Student: How does a small helical binder grip a site made mostly of strands, where arginines, lysines and aspartates lie among small polar and hydrophobic side chains? The target is a DUF2541 family protein from a Lentisphaerota bacterium, possibly just one domain of it.

Target sequence: MKKWAWALLIVLLGAAVAMGGKKKDRWEALTELSAGKDAKEVAVNRSIRMVQIECLDGSVIINTLVVREGGAKDALTVGRRFNAGDKQDLDLGRVRNVTGLRISDGGRGRYRVSTK

Starting minibinder: SSSLSSEERRDIKIMLEQFEKHVKEMVPPEKAKEYIKRAKKAGAKNAKELRKVMKEFEKEVLS

Co-folded model of the target and the binder:
């Protein structure tokens, strides 16, 4: 009887952990940046499929994200304002061996760049 | 277009400023003038039209 109750508790704890703990799907924070000066160059050097922009403070405008794969490059047009708390996921279309990102930004705010 | 809010017009202004810097870094002055003119014309309409010009630039120059 008591062992049964502990077994049920462990299962409930395990279920709660499983619902909150998908490590492969988690965003990995890369850097935090202040918008409004020159375009930013961010080192990546890993395989990713997704980039997330999250505005942390103030307001930022993100125009363009250039994705560098060694010597090759591609661009994603964002072209919008992010207020504090706003997020956008940017799909690269496939898993890419990204060496770096160039971010065209403006406004008066801070934002986080994350990958997965 | 003529119904744009003050905030949208401010956002478009910032988008244009950043796009002008970006374009000037990527292409020679004569091409830069062309894209900047197209972007200003599009931005006068709304942010959506400006994004179209930015996408066209990236496709024509980076791909």

Tutor: The binder's first and third helices face that site, along with its tail. All the structures and binding outcomes here are computed, with no affinity measurements behind them. Each variant is compared with the reference, the best design so far.

Student: Hypothetically, would Asp11Arg leave the binder better or worse at gripping the target?

Tutor: Far worse, by prediction. Asp11, in the first helix, lies against the target's Ile61 and forms a salt bridge with its Arg81. The variant has no reliable modelled pose, but putting a positive charge where an acid met an arginine is a likely cause.

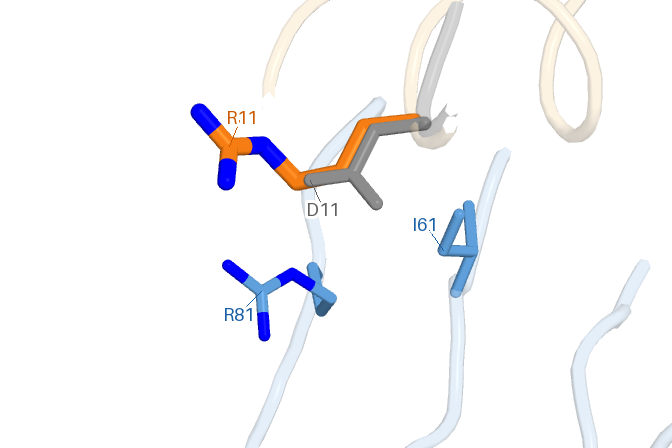
Asp11Arg overlaid on the earlier pose near Ile61 and Arg81, with the old side chain gray, the new one orange and target residues blue. Throughout, dashed lines are the polar contacts of just the one model drawn; the text goes by what most predictions agree on, which may be fewer bonds.

Student: Would I regret ordering Ile14Val, Gln18Glu and Leu62Met together?

Tutor: Probably; predicted binding is much worse. In the first helix, Ile14 touches the target's Ile61 and Gly106, while Gln18 meets its Asn63 and hydrogen-bonds to its Asp105 backbone. Leu62, in the tail, rests on target Lys73. No convincing pose emerges. An acid beside Asp105 could be repelled, but the blame cannot be assigned to one replacement.

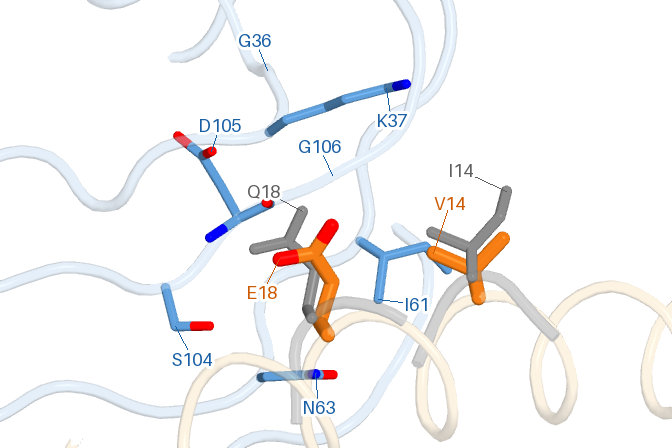
Gln18Glu and Ile14Val, with target residues including Ile61, Asn63, Asp105 and Gly106.

Student: Give me a call on Lys21Arg: keep, cut or indifferent?

Tutor: Cut; computed binding falls sharply. Lys21, in the first helix, only grazes the target's loop residue Lys37. Arginine packs against that residue and hydrogen-bonds to its backbone, while binder Gln18 gains a hydrogen bond to target Asn63. These added contacts do not explain the loss.

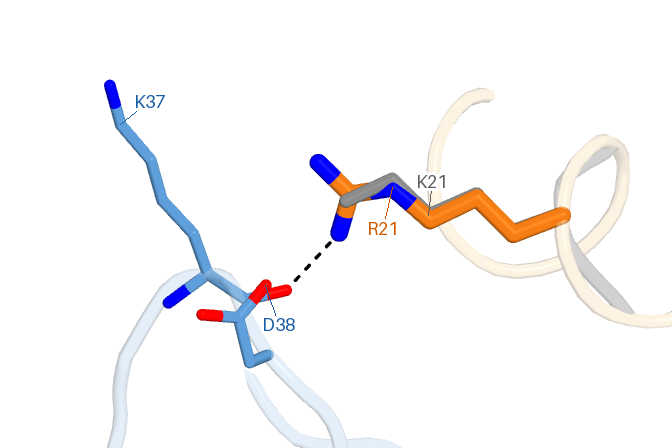
Lys21Arg near target Lys37 and Asp38, with the old binder overlaid on the new pose.

Student: Should Glu25Arg be considered a downgrade from the reference?

Tutor: Yes, a large predicted downgrade. Glu25, further along the first helix, forms a salt bridge with the target's Arg102. The variant cannot be placed with confidence, plausibly because the replacement turns that attraction into repulsion.

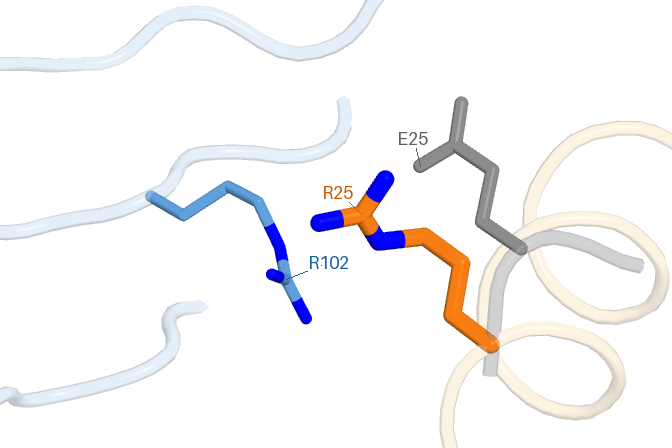
Glu25Arg with target Arg102.

Student: Does the variant with Met15Tyr, Met26Tyr and Glu58Met bind more tightly than the reference?

Tutor: No, far less tightly in the prediction. Met15 lies against the target's Asn63 and Gly79, with a backbone hydrogen bond to Asn63. Met26 just brushes target Lys73, and Glu58, in the third helix, touches target Ala75. Tyrosine might crowd position 15, but with simultaneous replacements and no trustworthy pose, that is a guess.

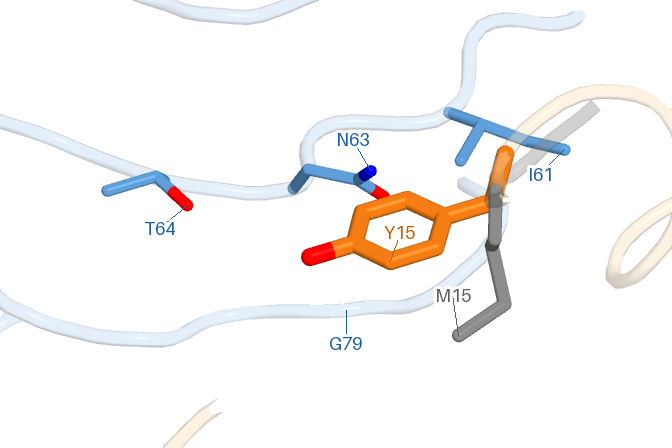
Met15Tyr overlaid on the earlier pose, with target Ile61, Asn63, Thr64 and Gly79.

Student: Would Lys55Phe help or hurt binding?

Tutor: It is expected to hurt. Both side chains pack on the target's Thr77 from the third helix, and binder Glu58 even gains contact with target Leu76 and hydrogen bonds to Thr77. The contacts offer no clear reason for the decline, and the starting design remains the reference.

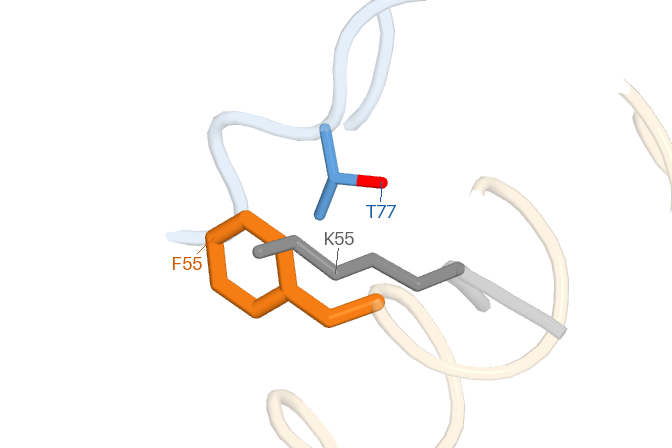
Lys55Phe with target Thr77.

Student: Is Met26Phe something I'd regret ordering?

Tutor: No, it improves predicted binding. Where methionine hardly reached the target's Lys73, phenylalanine packs against both Lys73 and Arg102. A flat ring can lie along the hydrocarbon stems of these residues and interact favorably with their positive charges, which may account for the gain. This variant becomes the reference.

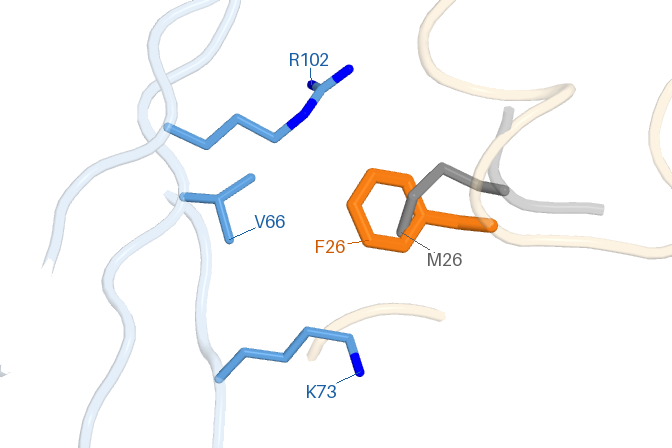
Met26Phe with target Val66, Lys73 and Arg102.

Student: Keep, cut or indifferent on Glu7Gln?

Tutor: Keep; modelled binding improves. Glu7, early in the first helix, has a salt bridge with the target's Arg81. Glutamine gives that up but preserves the packing, and binder Glu58 gains a hydrogen bond to target Thr64. Perhaps Asp11 already satisfies Arg81, though that alone would not explain a gain. Gln7 joins Phe26 in the reference.

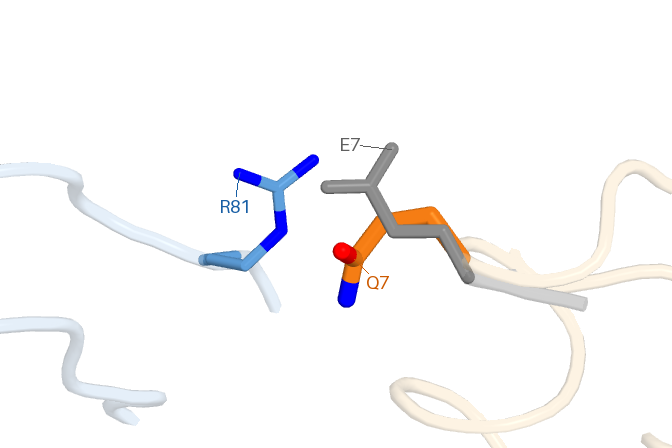
Glu7Gln with target Arg81.

Student: Is Leu62Val a downgrade?

Tutor: Yes, a predicted downgrade. Leu62 now touches the target's Lys73 and Ala75, whereas valine reaches only Ala75. Binder Phe26 also loses its packing on target Lys73 and Arg102. Despite new hydrogen bonds elsewhere, the shorter side chain seems to loosen this end of the interface.

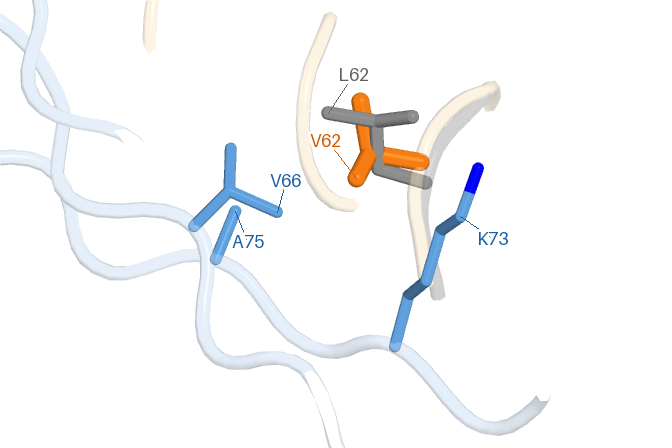
Leu62Val with target Val66, Lys73 and Ala75.

Student: Does the Glu58Gln variant bind more tightly than the reference?

Tutor: No, it is computed to bind much less tightly. Glu58 hydrogen-bonds to the target's Thr64 and packs on Thr64 and Ala75. Glutamine leaves Thr64, bonding instead to Thr77 and the backbones of Ala75 and Thr77, and binder Leu62 loses target Lys73. Those losses may outweigh the new bonds.

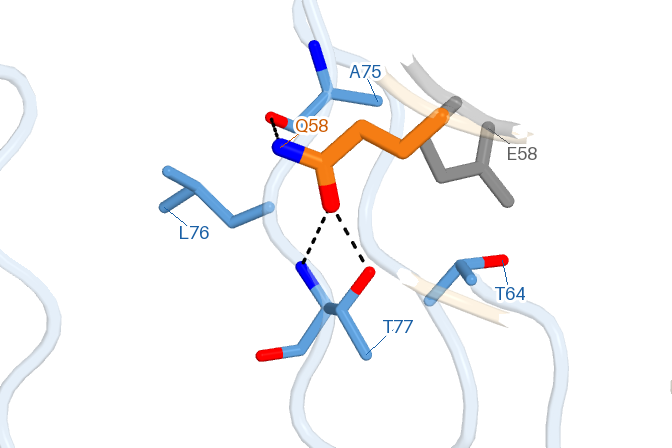
Glu58Gln with target Thr64, Ala75, Leu76 and Thr77.

Student: Hypothetically, would Glu58Asn weaken or strengthen the binder's hold on the target?

Tutor: Strengthen it, the prediction says. Asparagine retains the hydrogen bond to the target's Thr64, adds one to Thr77 and stays against Ala75. Since glutamine is also neutral, the benefit probably comes from the shorter amide fitting between the threonines. Binder Glu25 also trades its salt bridge with target Arg102 for packing and escapes the like charge of target Glu41. Asn58 enters the reference.

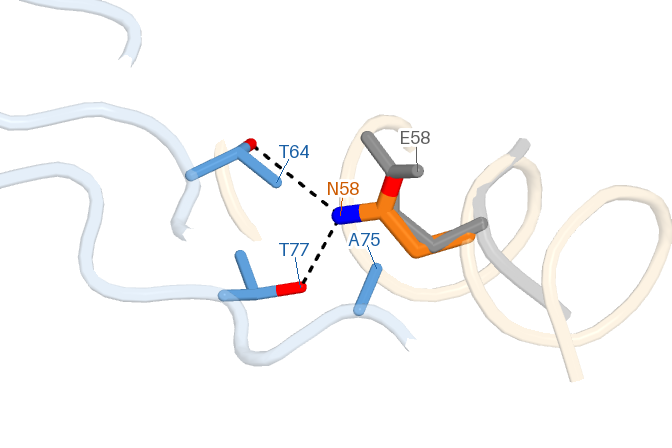
Glu58Asn with target Thr64, Ala75 and Thr77.

Student: Would I regret ordering Leu62Ile?

Tutor: Not really; expected binding is about the same. Isoleucine keeps leucine's contacts with the target's Lys73 and Ala75 and adds Val66, while binder Ser63 bonds to the Ala75 backbone. Set beside valine, this suggests that reaching Lys73 matters more than where the side chain branches. Leu62 stays.

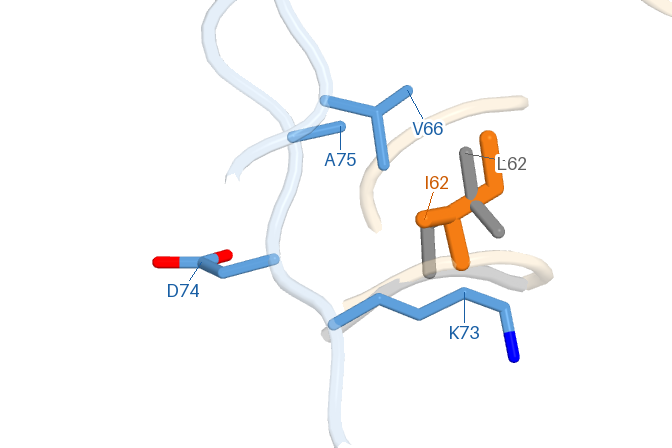
Leu62Ile with target Val66, Lys73, Asp74 and Ala75.

Student: What is your call on Gln18Pro, His22Asp and Arg51Val together?

Tutor: Keep; predicted binding improves, and all three pass into the reference. Proline gives up glutamine's hydrogen bonds to the target's Ile61 and Asp105 backbones, retaining only packing on Asp105. His22, in the first helix, rested on target Thr64; aspartate instead forms a salt bridge with Arg102 and a hydrogen bond to Ser104. In the third helix, valine still touches target Gly79 but lacks arginine's bond to its backbone. Binder Glu25 regains its bridge to Arg102.

The added acid is an appealing explanation, especially as proline usually strains a helix, but no variant isolates its contribution.

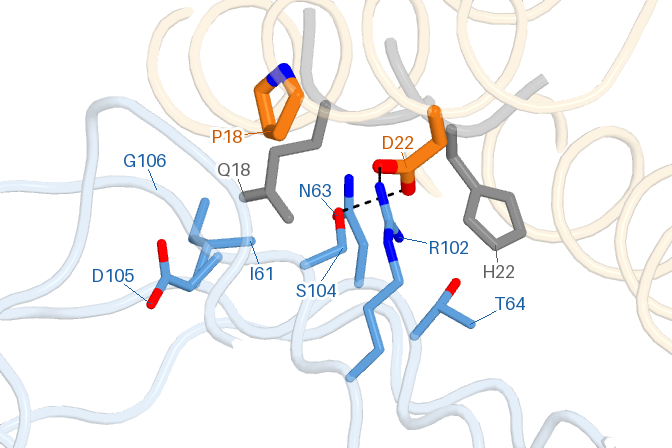
Gln18Pro and His22Asp, with target residues including Thr64, Arg102, Ser104 and Asp105.

Student: Should Lys55Tyr count as a downgrade?

Tutor: No, essentially a lateral move in the prediction. Tyrosine packs on the target's Thr77 just as lysine does, so Lys55 stays. Phenylalanine fared worse here, but in an earlier reference, so the difference cannot be credited to tyrosine's hydroxyl.

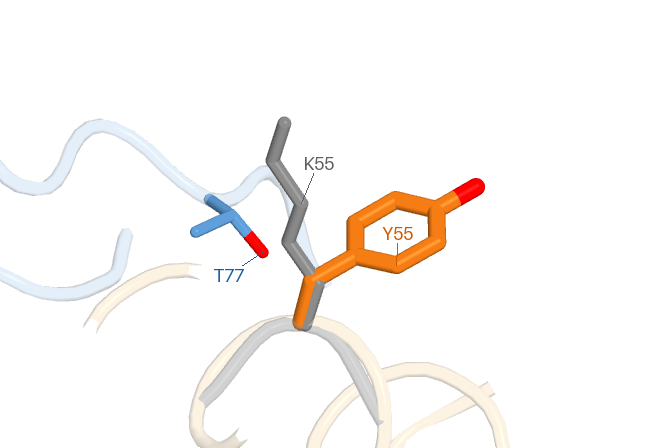
Lys55Tyr with target Thr77.

Student: Does Phe19Tyr bind more tightly than the reference?

Tutor: No, about as tightly, as modelled. Either ring, in the first helix, only skims the target's Asn63. The hydroxyl apparently finds no partner on the target, and Phe19 is retained.

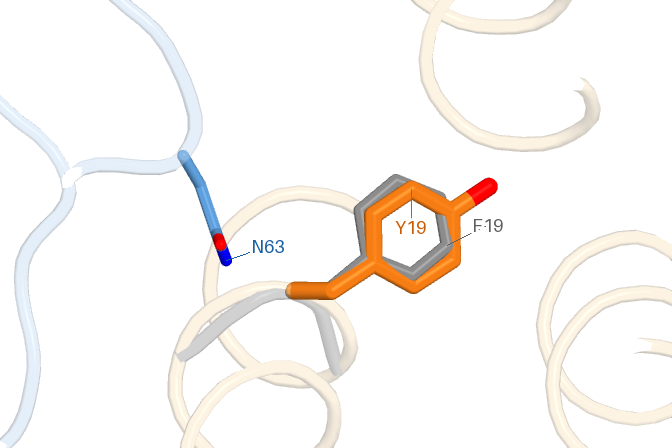
Phe19Tyr with target Asn63.

Student: Suppose Asp11Arg goes into the present reference. Would the binder hold the target less firmly or more?

Tutor: Less firmly, by prediction. This time there is a pose to inspect: arginine still packs on the target's Ile61 and hydrogen-bonds to the Gly79 backbone, but loses aspartate's packing and salt bridge with Arg81. The new bond seems a poor substitute for that charge pair, so Asp11 stays.

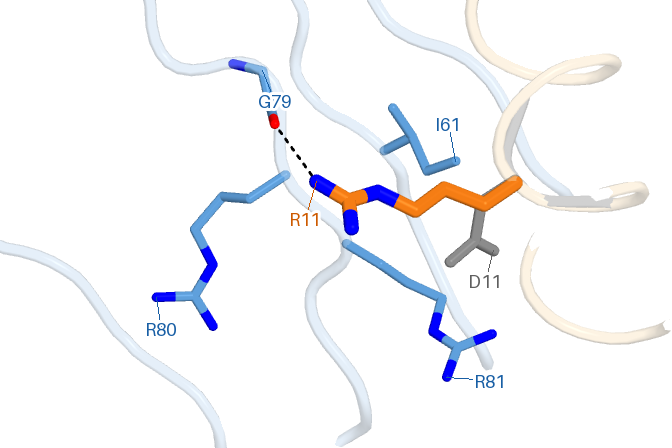
Asp11Arg with target Ile61, Gly79, Arg80 and Arg81.

Student: Which design comes out best overall?

Tutor: The one carrying Glu7Gln, Gln18Pro, His22Asp, Met26Phe, Arg51Val and Glu58Asn. It is predicted to bind far better than the start, with a confidently modelled interface.

Final sequence: SSSLSSQERRDIKIMLEPFEKDVKEFVPPEKAKEYIKRAKKAGAKNAKELVKVMKEFNKEVLS

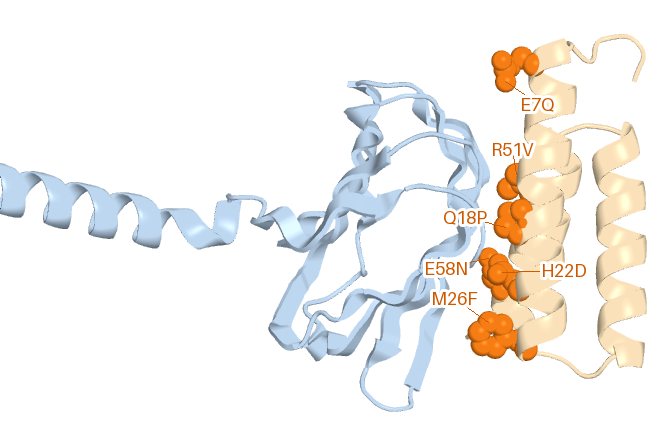
The whole final complex, with the target pale blue, the binder pale orange and side chains that differ from the start as orange spheres.

Student: So what does this target want from a binder?

Tutor: The predictions favor acids facing its arginines: binder Asp11 at Arg81, and Glu25 at Arg102, joined by Asp22 as part of a group of replacements. Position 7 does better with neutral glutamine. They favor phenylalanine at 26 against Arg102, a short amide at 58 between the target's Thr64 and Thr77, and leucine or isoleucine at 62 reaching its Lys73 and Ala75. Binder Ile14 and Met15 cover target Ile61, though neither was changed alone, and Lys21 ends up bridging to target Asp38.

They disfavor arginine at binder positions 11, 21 and 25, glutamine at 58, valine at 62 and phenylalanine at 55, while tyrosine at 19 or 55 brings nothing. Extra hydrogen bonds alone are a poor guide here; matching charge and side-chain reach appears to count for more.